# Mutating a minibinder against a Sphingobacterium DUF3887 protein

The target was a DUF3887 domain-containing protein from Sphingobacterium, and the sequence used may represent one domain of it.

Target sequence: MRTIITILVMVLTNALYAQDTPSATNTSHLDIIHNFINDIANSESRSDVILNKHVWLSDSLDNDMYDYLEASIEEIKLNLSTKNIDEIQYISFQQLPRKETRDIDPEGKPTENMYFLKYKGRQMLAIYIEDNRIASFTLVSKGNRVAHFVTY

Starting minibinder, 74 residues: PRDRVFILLLVKDPDSDDPAILVLVTQVNGEVTTEVKGEATVTVHLDEDGDIDEVVVVDANGNEYFFPRRSMFF

Predicted complex (target, then binder):
Amino acid sequence: MRTIITILVMVLTNALYAQDTPSATNTSHLDIIHNFINDIANSESRSDVILNKHVWLSDSLDNDMYDYLEASIEEIKLNLSTKNIDEIQYISFQQLPRKETRDIDPEGKPTENMYFLKYKGRQMLAIYIEDNRIASFTLVSKGNRVAHFVTY
Amino acid sequence: PRDRVFILLLVKDPDSDDPAILVLVTQVNGEVTTEVKGEATVTVHLDEDGDIDEVVVVDANGNEYFFPRRSMFF
Repeated sequence: MRTIITILVMVLTNALYAQDTPSATNTSHLDIIHNFINDIANSESRSDVILNKHVWLSDSLDNDMYDYLEASIEEIKLNLSTKNIDEIQYISFQQLPRKETRDIDPEGKPTENMYFLKYKGRQMLAIYIEDNRIASFTLVSKGNRVAHFVTY
Repeated sequence: PRDRVFILLLVKDPDSDDPAILVLVTQVNGEVTTEVKGEATVTVHLDEDGDIDEVVVVDANGNEYFFPRRSMFF
């Protein structure tokens, strides 16, 4: 009868572990990102409206940078038009394999605010969230090949 | 290969007053083209399947910026 007790404990532990495994993913952050992607995928949405609605833009942002960001949204729209957006995987920094995160320097930014979108196993977008907005979708590696999020 | 790949890159050193360098990389039917606003040299590396794997940008001061696949969106 001791074997039956051991099996029950292992089964209960596995069930609780599976149910209680804490998600490192903030559901409020996922809603922000989903709303951003859904607006981009909507062919009727204007890229300037999407940019101003979803992205944190500093008061010092110059017109060339704004035009770049607007054009970036337009090109993401084109790239999404050939994809089934329901197949996009939303992966938090904590969920990424160590080989994919070891060369990212957060620079004091909270890694729980960092998300990586993948489509059919390939990363398509990196996102940093601050104050319930997209603060960055720009990841830059410098000469030491360490990547940094660049805000606007 | 995809029919069209469009990658728009913002190259900015946050420690510099220099204007950002803007790079557009387009791949259509395997053919890669680049457009640059600013002074930079752009190199595009392809993987074995002919897909864009990395873009390297070198500014006028010789600073190197690396955009591996995970730093790009397409």

The site on the target had two main parts. A helical stretch from Asp64 to Asn79 mixed acidic side chains with residues such as Met65, Tyr68 and Ala71. A region of strands and loops from Thr138 to Tyr152 included the hydrophobic Leu139 and Val140 and the basic Lys142 and Arg145.

All structures and binding effects described here were computed rather than observed in an experiment. Each candidate carried one mutation and was compared with the working design, meaning the best sequence up to that point.

## Phe66 to Ser

Changing binder Phe66 to Ser was expected to weaken the complex. The mutation replaced an aromatic ring in the sixth strand with a small polar group. Neither this candidate nor the starting design could be placed reliably on the target, so no particular contact could be blamed. Phe66 was kept.

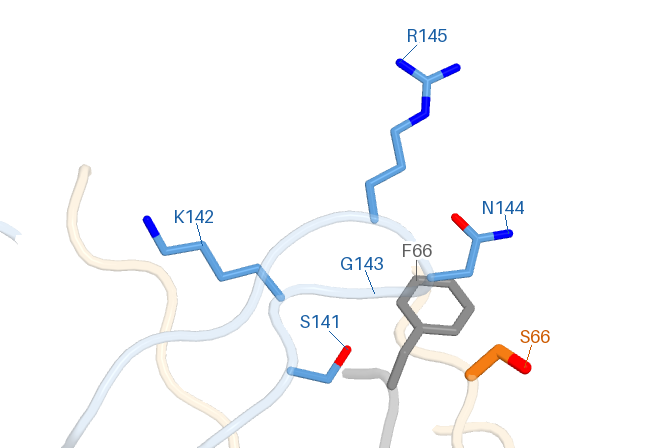
Binder Phe66 to Ser, with the old side chain in gray, the new one in orange and target residues Ser141 through Arg145 in blue. Throughout, dashed lines are the polar contacts of just the one model drawn; the text counts only contacts that most of the models share.

## Phe66 to His

With binder Phe66 changed to His, the predicted affinity fell. Histidine retains a flat ring but is smaller and more polar than phenylalanine, which suggested that a ring alone was not enough here. The binding geometry remained uncertain, and the mutation was dropped.

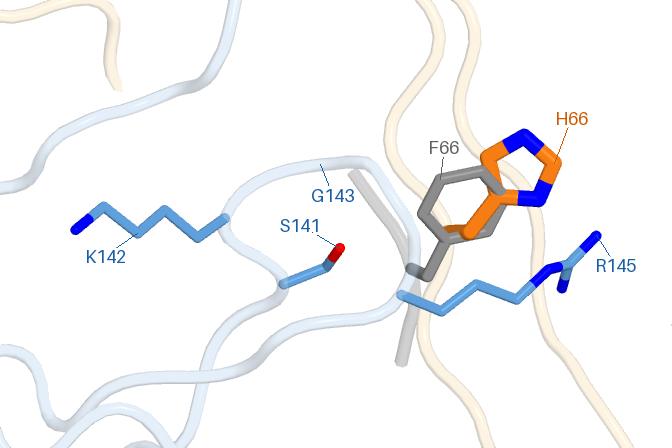
Binder Phe66 to His, shown with target Ser141, Lys142, Gly143 and Arg145.

## Arg70 to Tyr

Mutating binder Arg70 to Tyr made the modelled binding weaker. A flexible, positively charged loop residue had become a neutral aromatic one. With no dependable arrangement of either complex, contacts could not explain the loss. The starting sequence remained the working design.

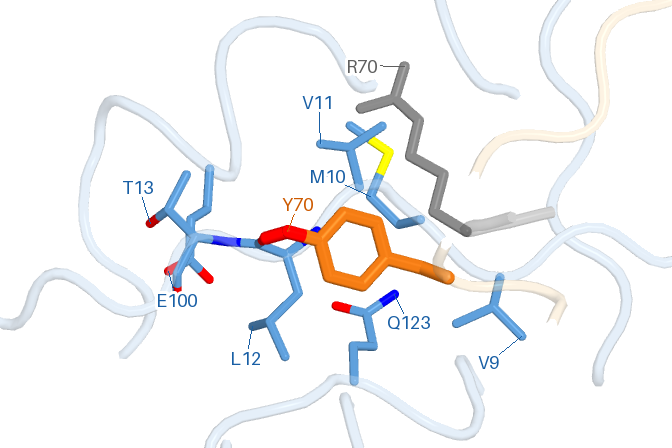
Binder Arg70 to Tyr, shown with target Val9 through Thr13, Glu100 and Gln123.

## Leu8 to Pro

All told, the Leu8 to Pro variant was predicted to bind far more strongly. With leucine at this position in its first strand, the binder had no well-defined place on the target. With proline it acquired one, in which Pro8 rested against Tyr68, Ala71 and Ser72 of the target helix.

Proline is often costly in a strand, because it restricts the backbone and lacks an amide hydrogen. Here its compact ring may have fitted the helix more closely than leucine could, or set a local backbone shape that suited docking. Pro8 was carried forward.

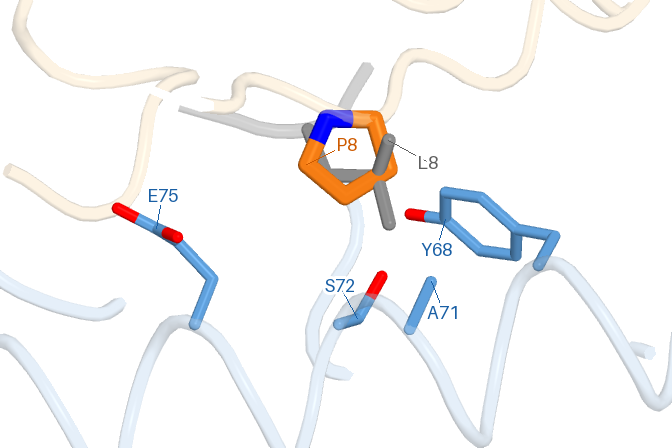
Binder Leu8 to Pro, shown with target Tyr68, Ala71, Ser72 and Glu75.

## Pro68 to Arg

With Arg in place of Pro68, the binder underperformed the working design in the predictions. This proline, in the sixth strand, had only grazed target Ser141. The arginine brought a positive charge close to target Arg145, and the likely repulsion apparently outweighed new packing between binder Arg70 and target Leu139. Pro68 was retained.

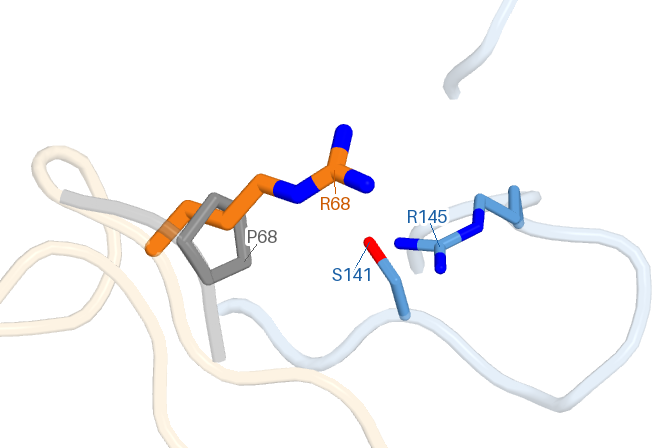
Binder Pro68 to Arg, shown with target Ser141 and Arg145.

## Ser71 to Gln

Changing binder Ser71 to Gln was expected to strengthen the complex. The loop serine had formed a hydrogen bond to the backbone of target Leu139. Glutamine preserved that bond, packed against the same leucine and also hydrogen-bonded to target Ser141.

Its greater reach probably accounted for the gain, which came despite the loss of a salt bridge between binder Arg70 and target Asp103. Gln71 joined Pro8 in the working design.

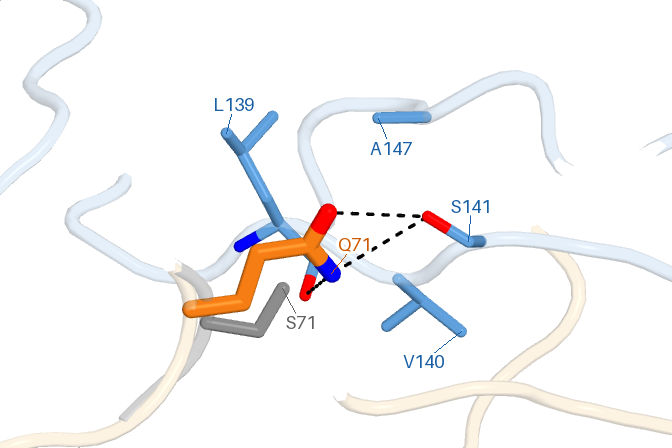
Binder Ser71 to Gln, shown with target Leu139, Val140, Ser141 and Ala147.

## Leu24 to Tyr

With binder Leu24 changed to Tyr, the computed affinity rose. Leucine, in the second strand, had made no persistent contact with the target, whereas tyrosine lay against target Tyr68. The longer aromatic side chain seemed to close a gap, adding packing around a helix residue that binder Pro8 already touched. Tyr24 was carried forward with Pro8 and Gln71.

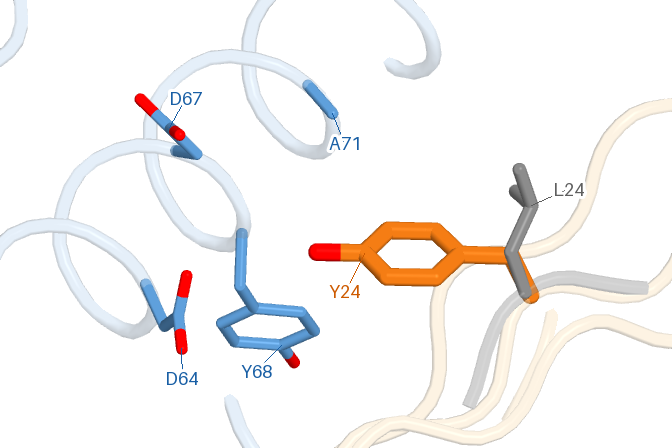
Binder Leu24 to Tyr, shown with target Asp64, Asp67, Tyr68 and Ala71.

## Lys37 to Met

Mutating binder Lys37 to Met made little difference to predicted binding. The lysine, in the third strand, had formed a salt bridge with target Asp64. Methionine, similarly long but uncharged, packed against that aspartate instead, and binder Phe74 gained packing on target Asn79. Either the new contacts compensated or the salt bridge had contributed little. The working design kept Lys37.

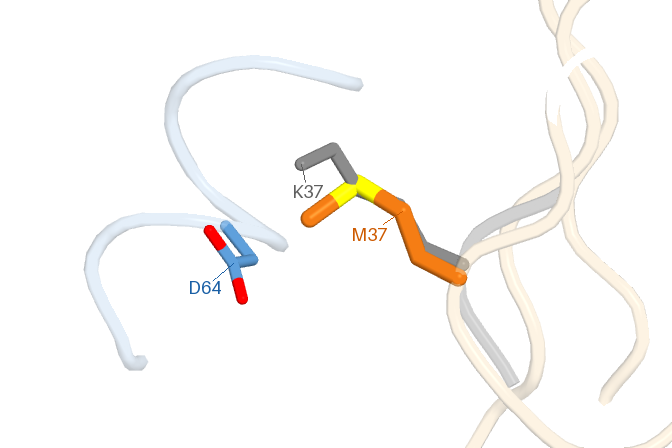
Binder Lys37 to Met, shown with target Asp64.

## Phe6 to Arg

Overall, the Phe6 to Arg variant was predicted to bind about as well as the working design. Phenylalanine in the binder's first strand had leaned on target Glu75. Arginine only brushed target Ala71 and Glu75, forming no salt bridge despite its complementary charge.

Binder Tyr24 gained a hydrogen bond to the backbone of target Tyr68, while binder Pro8, Lys12 and Phe66 each lost some contact. The ring at position 6 appeared dispensable, but arginine offered no advantage and was not adopted.

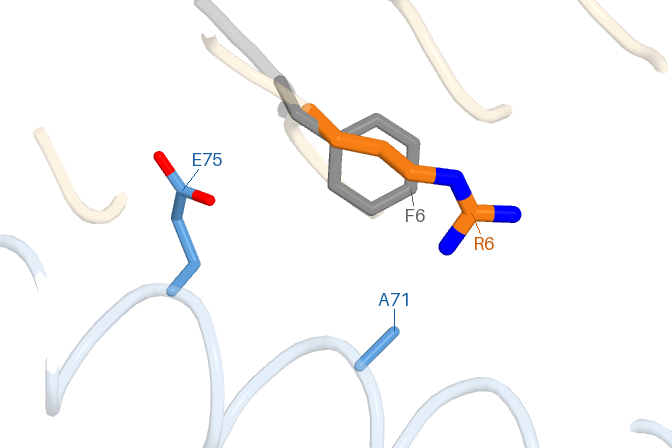
Binder Phe6 to Arg, shown with target Ala71 and Glu75.

## Glu64 to Tyr

With Tyr in place of Glu64, the binder roughly matched the working design in modelled binding. At this sixth-strand position, both residues hydrogen-bonded to target Gly143 through backbone atoms alone, which probably explained the tolerance for such different side chains. Elsewhere, packing was gained at target Asn79 and partly lost at target Glu75 and Ser141. Glu64 stayed.

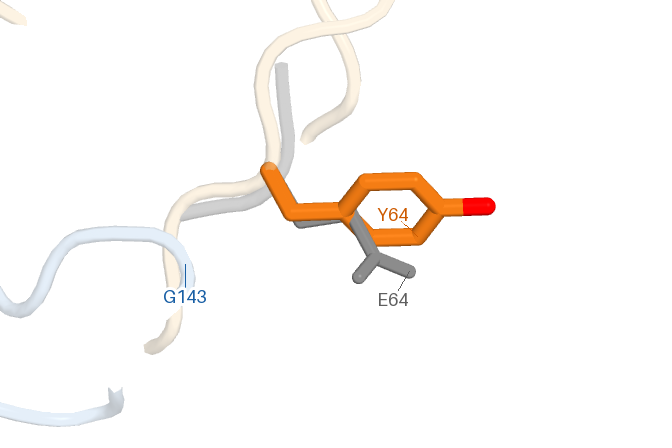
Binder Glu64 to Tyr, shown with target Gly143.

## Tyr24 to Arg

Changing binder Tyr24 to Arg was expected to weaken the complex greatly. The packing of this position against target Tyr68 disappeared, leaving only a glancing contact with target Ala71. Binder Phe6 also came away from target Glu75, which formed a salt bridge with binder Arg2.

Leucine had also lacked the Tyr68 contact, but the gap between it and tyrosine had been smaller. Arginine may therefore have carried a further cost, perhaps from placing a charge in the interface without a partner. The mutation was rejected.

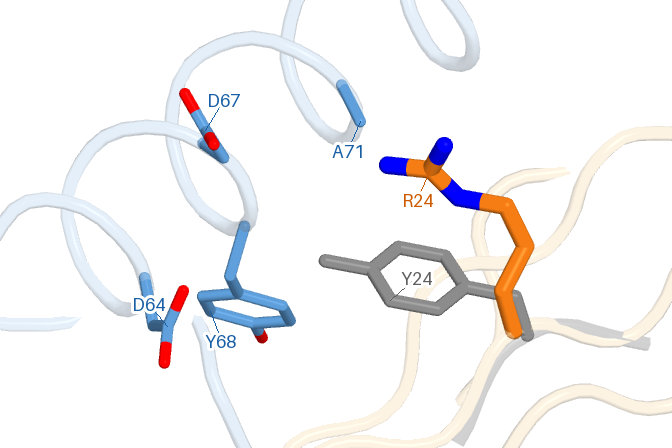
Binder Tyr24 to Arg, shown with target Asp64, Asp67, Tyr68 and Ala71.

## Glu54 to Lys

With binder Glu54 changed to Lys, the predicted affinity fell. Glutamate in the fifth strand had made a salt bridge with target Arg145, while lysine found no lasting partner. Binder Asp15 and Phe66 also lost their contacts with target Lys142, and binder Lys12 lost its hydrogen bond to the backbone of target Thr151. Reversing the charge seemed to loosen the binder across this basic region, and Glu54 was kept.

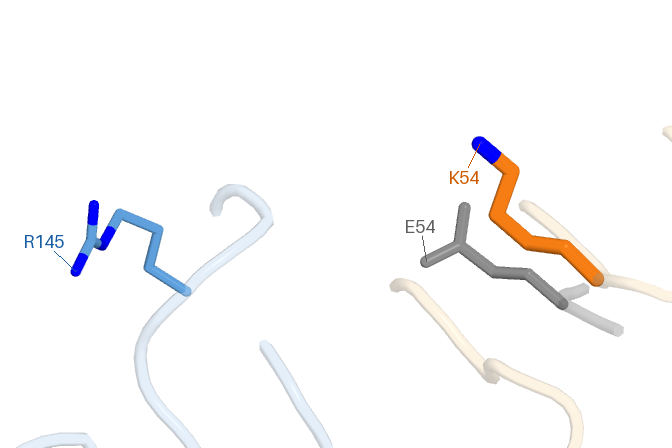
Binder Glu54 to Lys, shown with target Arg145.

## Phe66 to Asp

Mutating binder Phe66 to Asp made the computed binding weaker. In the working design, Phe66 shared a backbone hydrogen bond with target Ser141 and lay across target Ser141, Lys142, Gly143 and Arg145. Aspartate kept only the backbone bond.

Although acidic, it paired with neither basic residue. The salt bridges from binder Asp15 to target Lys142 and from binder Glu54 to target Arg145 were also lost, as was the hydrogen bond from binder Lys12. New packing by binder Leu10, Leu22 and Lys37 did not compensate. Like serine and histidine, aspartate is more polar than phenylalanine and less inclined to form strands, so it may have unsettled the sixth strand. It was not adopted.

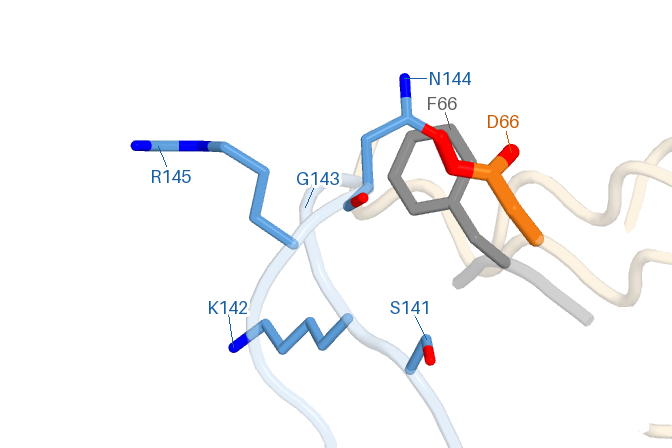
Binder Phe66 to Asp, shown with target Ser141 through Arg145.

## Arg70 to Asn

On balance, the Arg70 to Asn variant was predicted to bind much like the working design. By this stage the binder's loop arginine only skimmed target Asp103 and Gln123, and asparagine kept a faint contact with the latter. There was apparently little to lose, although the earlier tyrosine result, in a different background, cautioned against assuming that any residue would do. Arg70 remained.

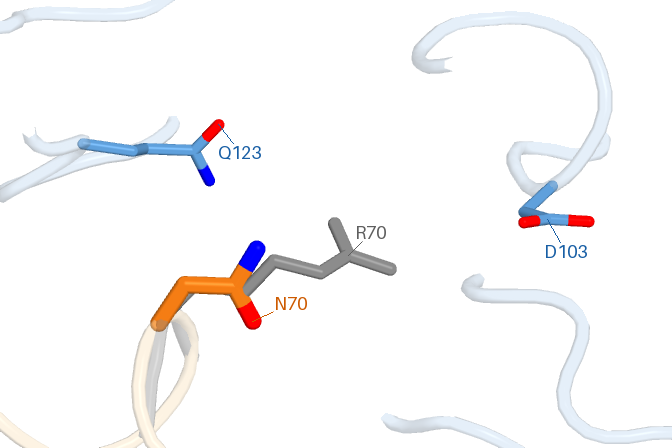
Binder Arg70 to Asn, shown with target Asp103 and Gln123.

## Glu54 to Asp

With Asp in place of Glu54, the binder fell short of the working design in predicted affinity. Aspartate preserved the negative charge, yet the salt bridge with target Arg145 vanished, probably because the side chain is one methylene group shorter. Binder Lys12, Asp15 and Phe66 again lost contacts, while binder Leu10 gained packing on target Val150. Together with the lysine candidate, this suggested that position 54 needed both charge and reach, and Glu54 was retained.

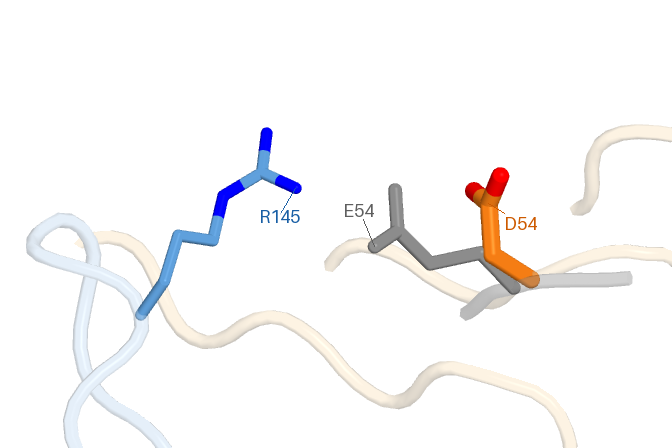
Binder Glu54 to Asp, shown with target Arg145.

## Phe66 to Ile

Changing binder Phe66 to Ile was expected to leave the strength of the complex essentially unchanged. Isoleucine kept the backbone hydrogen bond with target Ser141 and the packing on target Gly143 and Arg145, but no longer packed on Ser141 or Lys142. Binder Glu64 gained packing on target Gly143. A hydrophobic, strand-favoring residue could apparently stand in for the ring, though without a gain it was not carried forward.

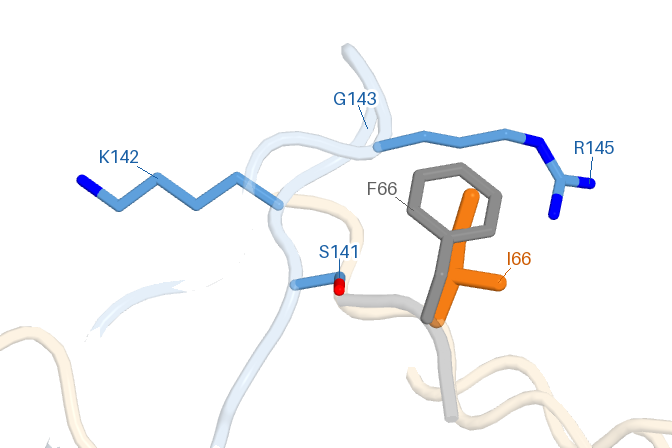
Binder Phe66 to Ile, shown with target Ser141, Lys142, Gly143 and Arg145.

## Pro8 to Asn

With binder Pro8 changed to Asn, the modelled affinity dropped. Proline had been nestled against target Tyr68, Ser72 and Glu75. Asparagine packed on target Tyr68 and Ala71 and formed hydrogen bonds with both and with Glu75. The backbones of binder Leu10 and Phe74 gained hydrogen bonds to target Tyr68 and Lys83, respectively, while binder Phe6 lost its packing on target Glu75.

The contacts alone did not explain the decline. Polar groups must shed water to bond across an interface, so the new bonds may have been worth less than proline's fit and rigidity. Pro8 stayed.

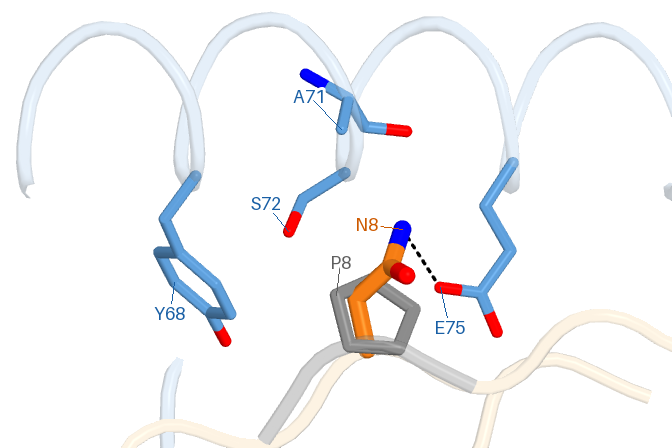
Binder Pro8 to Asn, shown with target Tyr68, Ala71, Ser72 and Glu75.

## Phe66 to Tyr

Mutating binder Phe66 to Tyr made no clear difference to computed binding. Tyrosine kept the backbone bond to target Ser141 and still covered target Lys142, Gly143 and Arg145, although packing on Ser141 lapsed. The added hydroxyl found no hydrogen-bonding partner on the target, so the residue seemed to act much as phenylalanine had. The working design was unchanged.

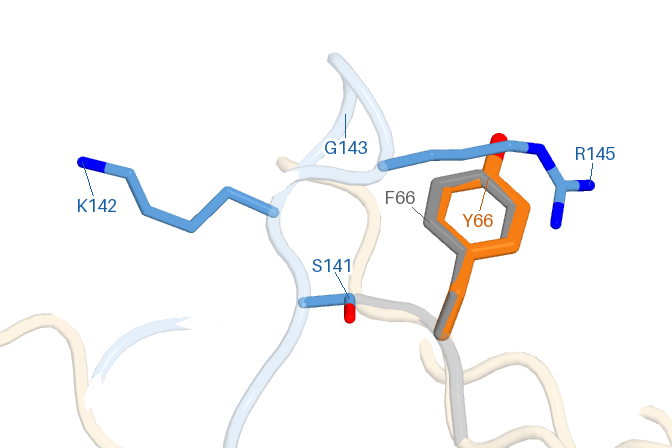
Binder Phe66 to Tyr, shown with target Ser141, Lys142, Gly143 and Arg145.

## Phe66 to Val

All told, the Phe66 to Val variant was predicted to bind about as strongly as the working design. Valine retained the backbone hydrogen bond with target Ser141 but none of the ring's packing, while binder Glu64 gained packing on target Gly143.

Aspartate had lost the same packing and fared worse, so that loss alone could not explain the pattern at position 66. A likelier reading was that Phe, Tyr, Ile and Val, all largely nonpolar and comfortable in strands, held the backbone ready to pair with the target better than Ser, His or Asp. Phe66 was kept.

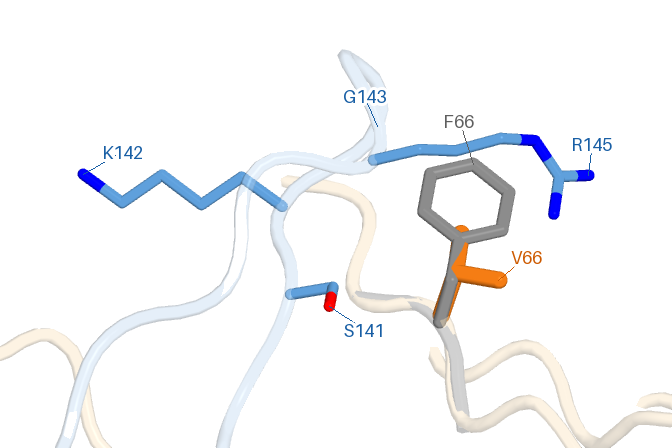
Binder Phe66 to Val, shown with target Ser141, Lys142, Gly143 and Arg145.

## Leu8 to Pro, Leu24 to Tyr and Ser71 to Gln together

The best design of the series combined these three mutations. It was predicted to bind far better than the starting design, and its interface was modelled with confidence.

Final sequence: PRDRVFIPLLVKDPDSDDPAILVYVTQVNGEVTTEVKGEATVTVHLDEDGDIDEVVVVDANGNEYFFPRRQMFF

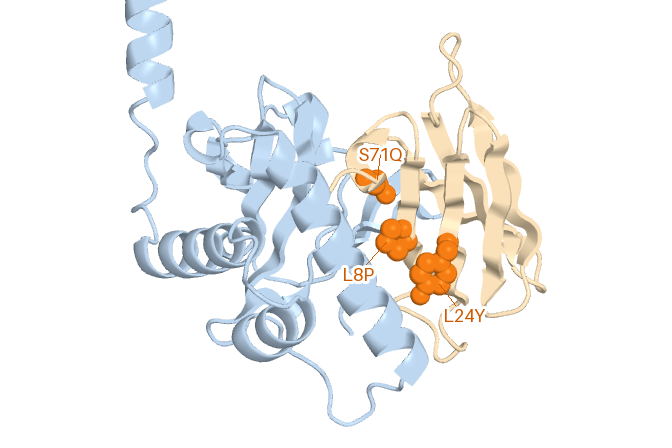
The whole final complex, with the target in pale blue, the binder in pale orange and the side chains of binder Pro8, Tyr24 and Gln71 as orange spheres.

## What the target wants from a binder

Along the target helix, the predictions favored close, largely nonpolar packing around Tyr68. The binder did best with a compact, rigid proline at position 8 and an aromatic tyrosine at position 24, while its Leu10 and Leu22 packed on the same target residue. Binder Phe6 and Lys37 also touched the helix, but each tolerated the one replacement tried.

Along the target strands, the favored design paired the backbone of binder positions 64 and 66 with target Gly143 and Ser141, using a hydrophobic, strand-forming residue at 66. Polar side chains appeared to need sufficient length: glutamate at binder position 54 to reach target Arg145, and glutamine at 71 to engage both target Leu139 and Ser141. Binder Asp15, which was never varied, complemented target Lys142.

The predictions disfavored positive charge near target Arg145, whether at binder position 54 or 68, as well as a shortened acid at 54. They also argued against Leu or Asn at binder position 8, against Ser, His or Asp at 66, against Tyr at 70 in the starting background, and strongly against Arg at 24.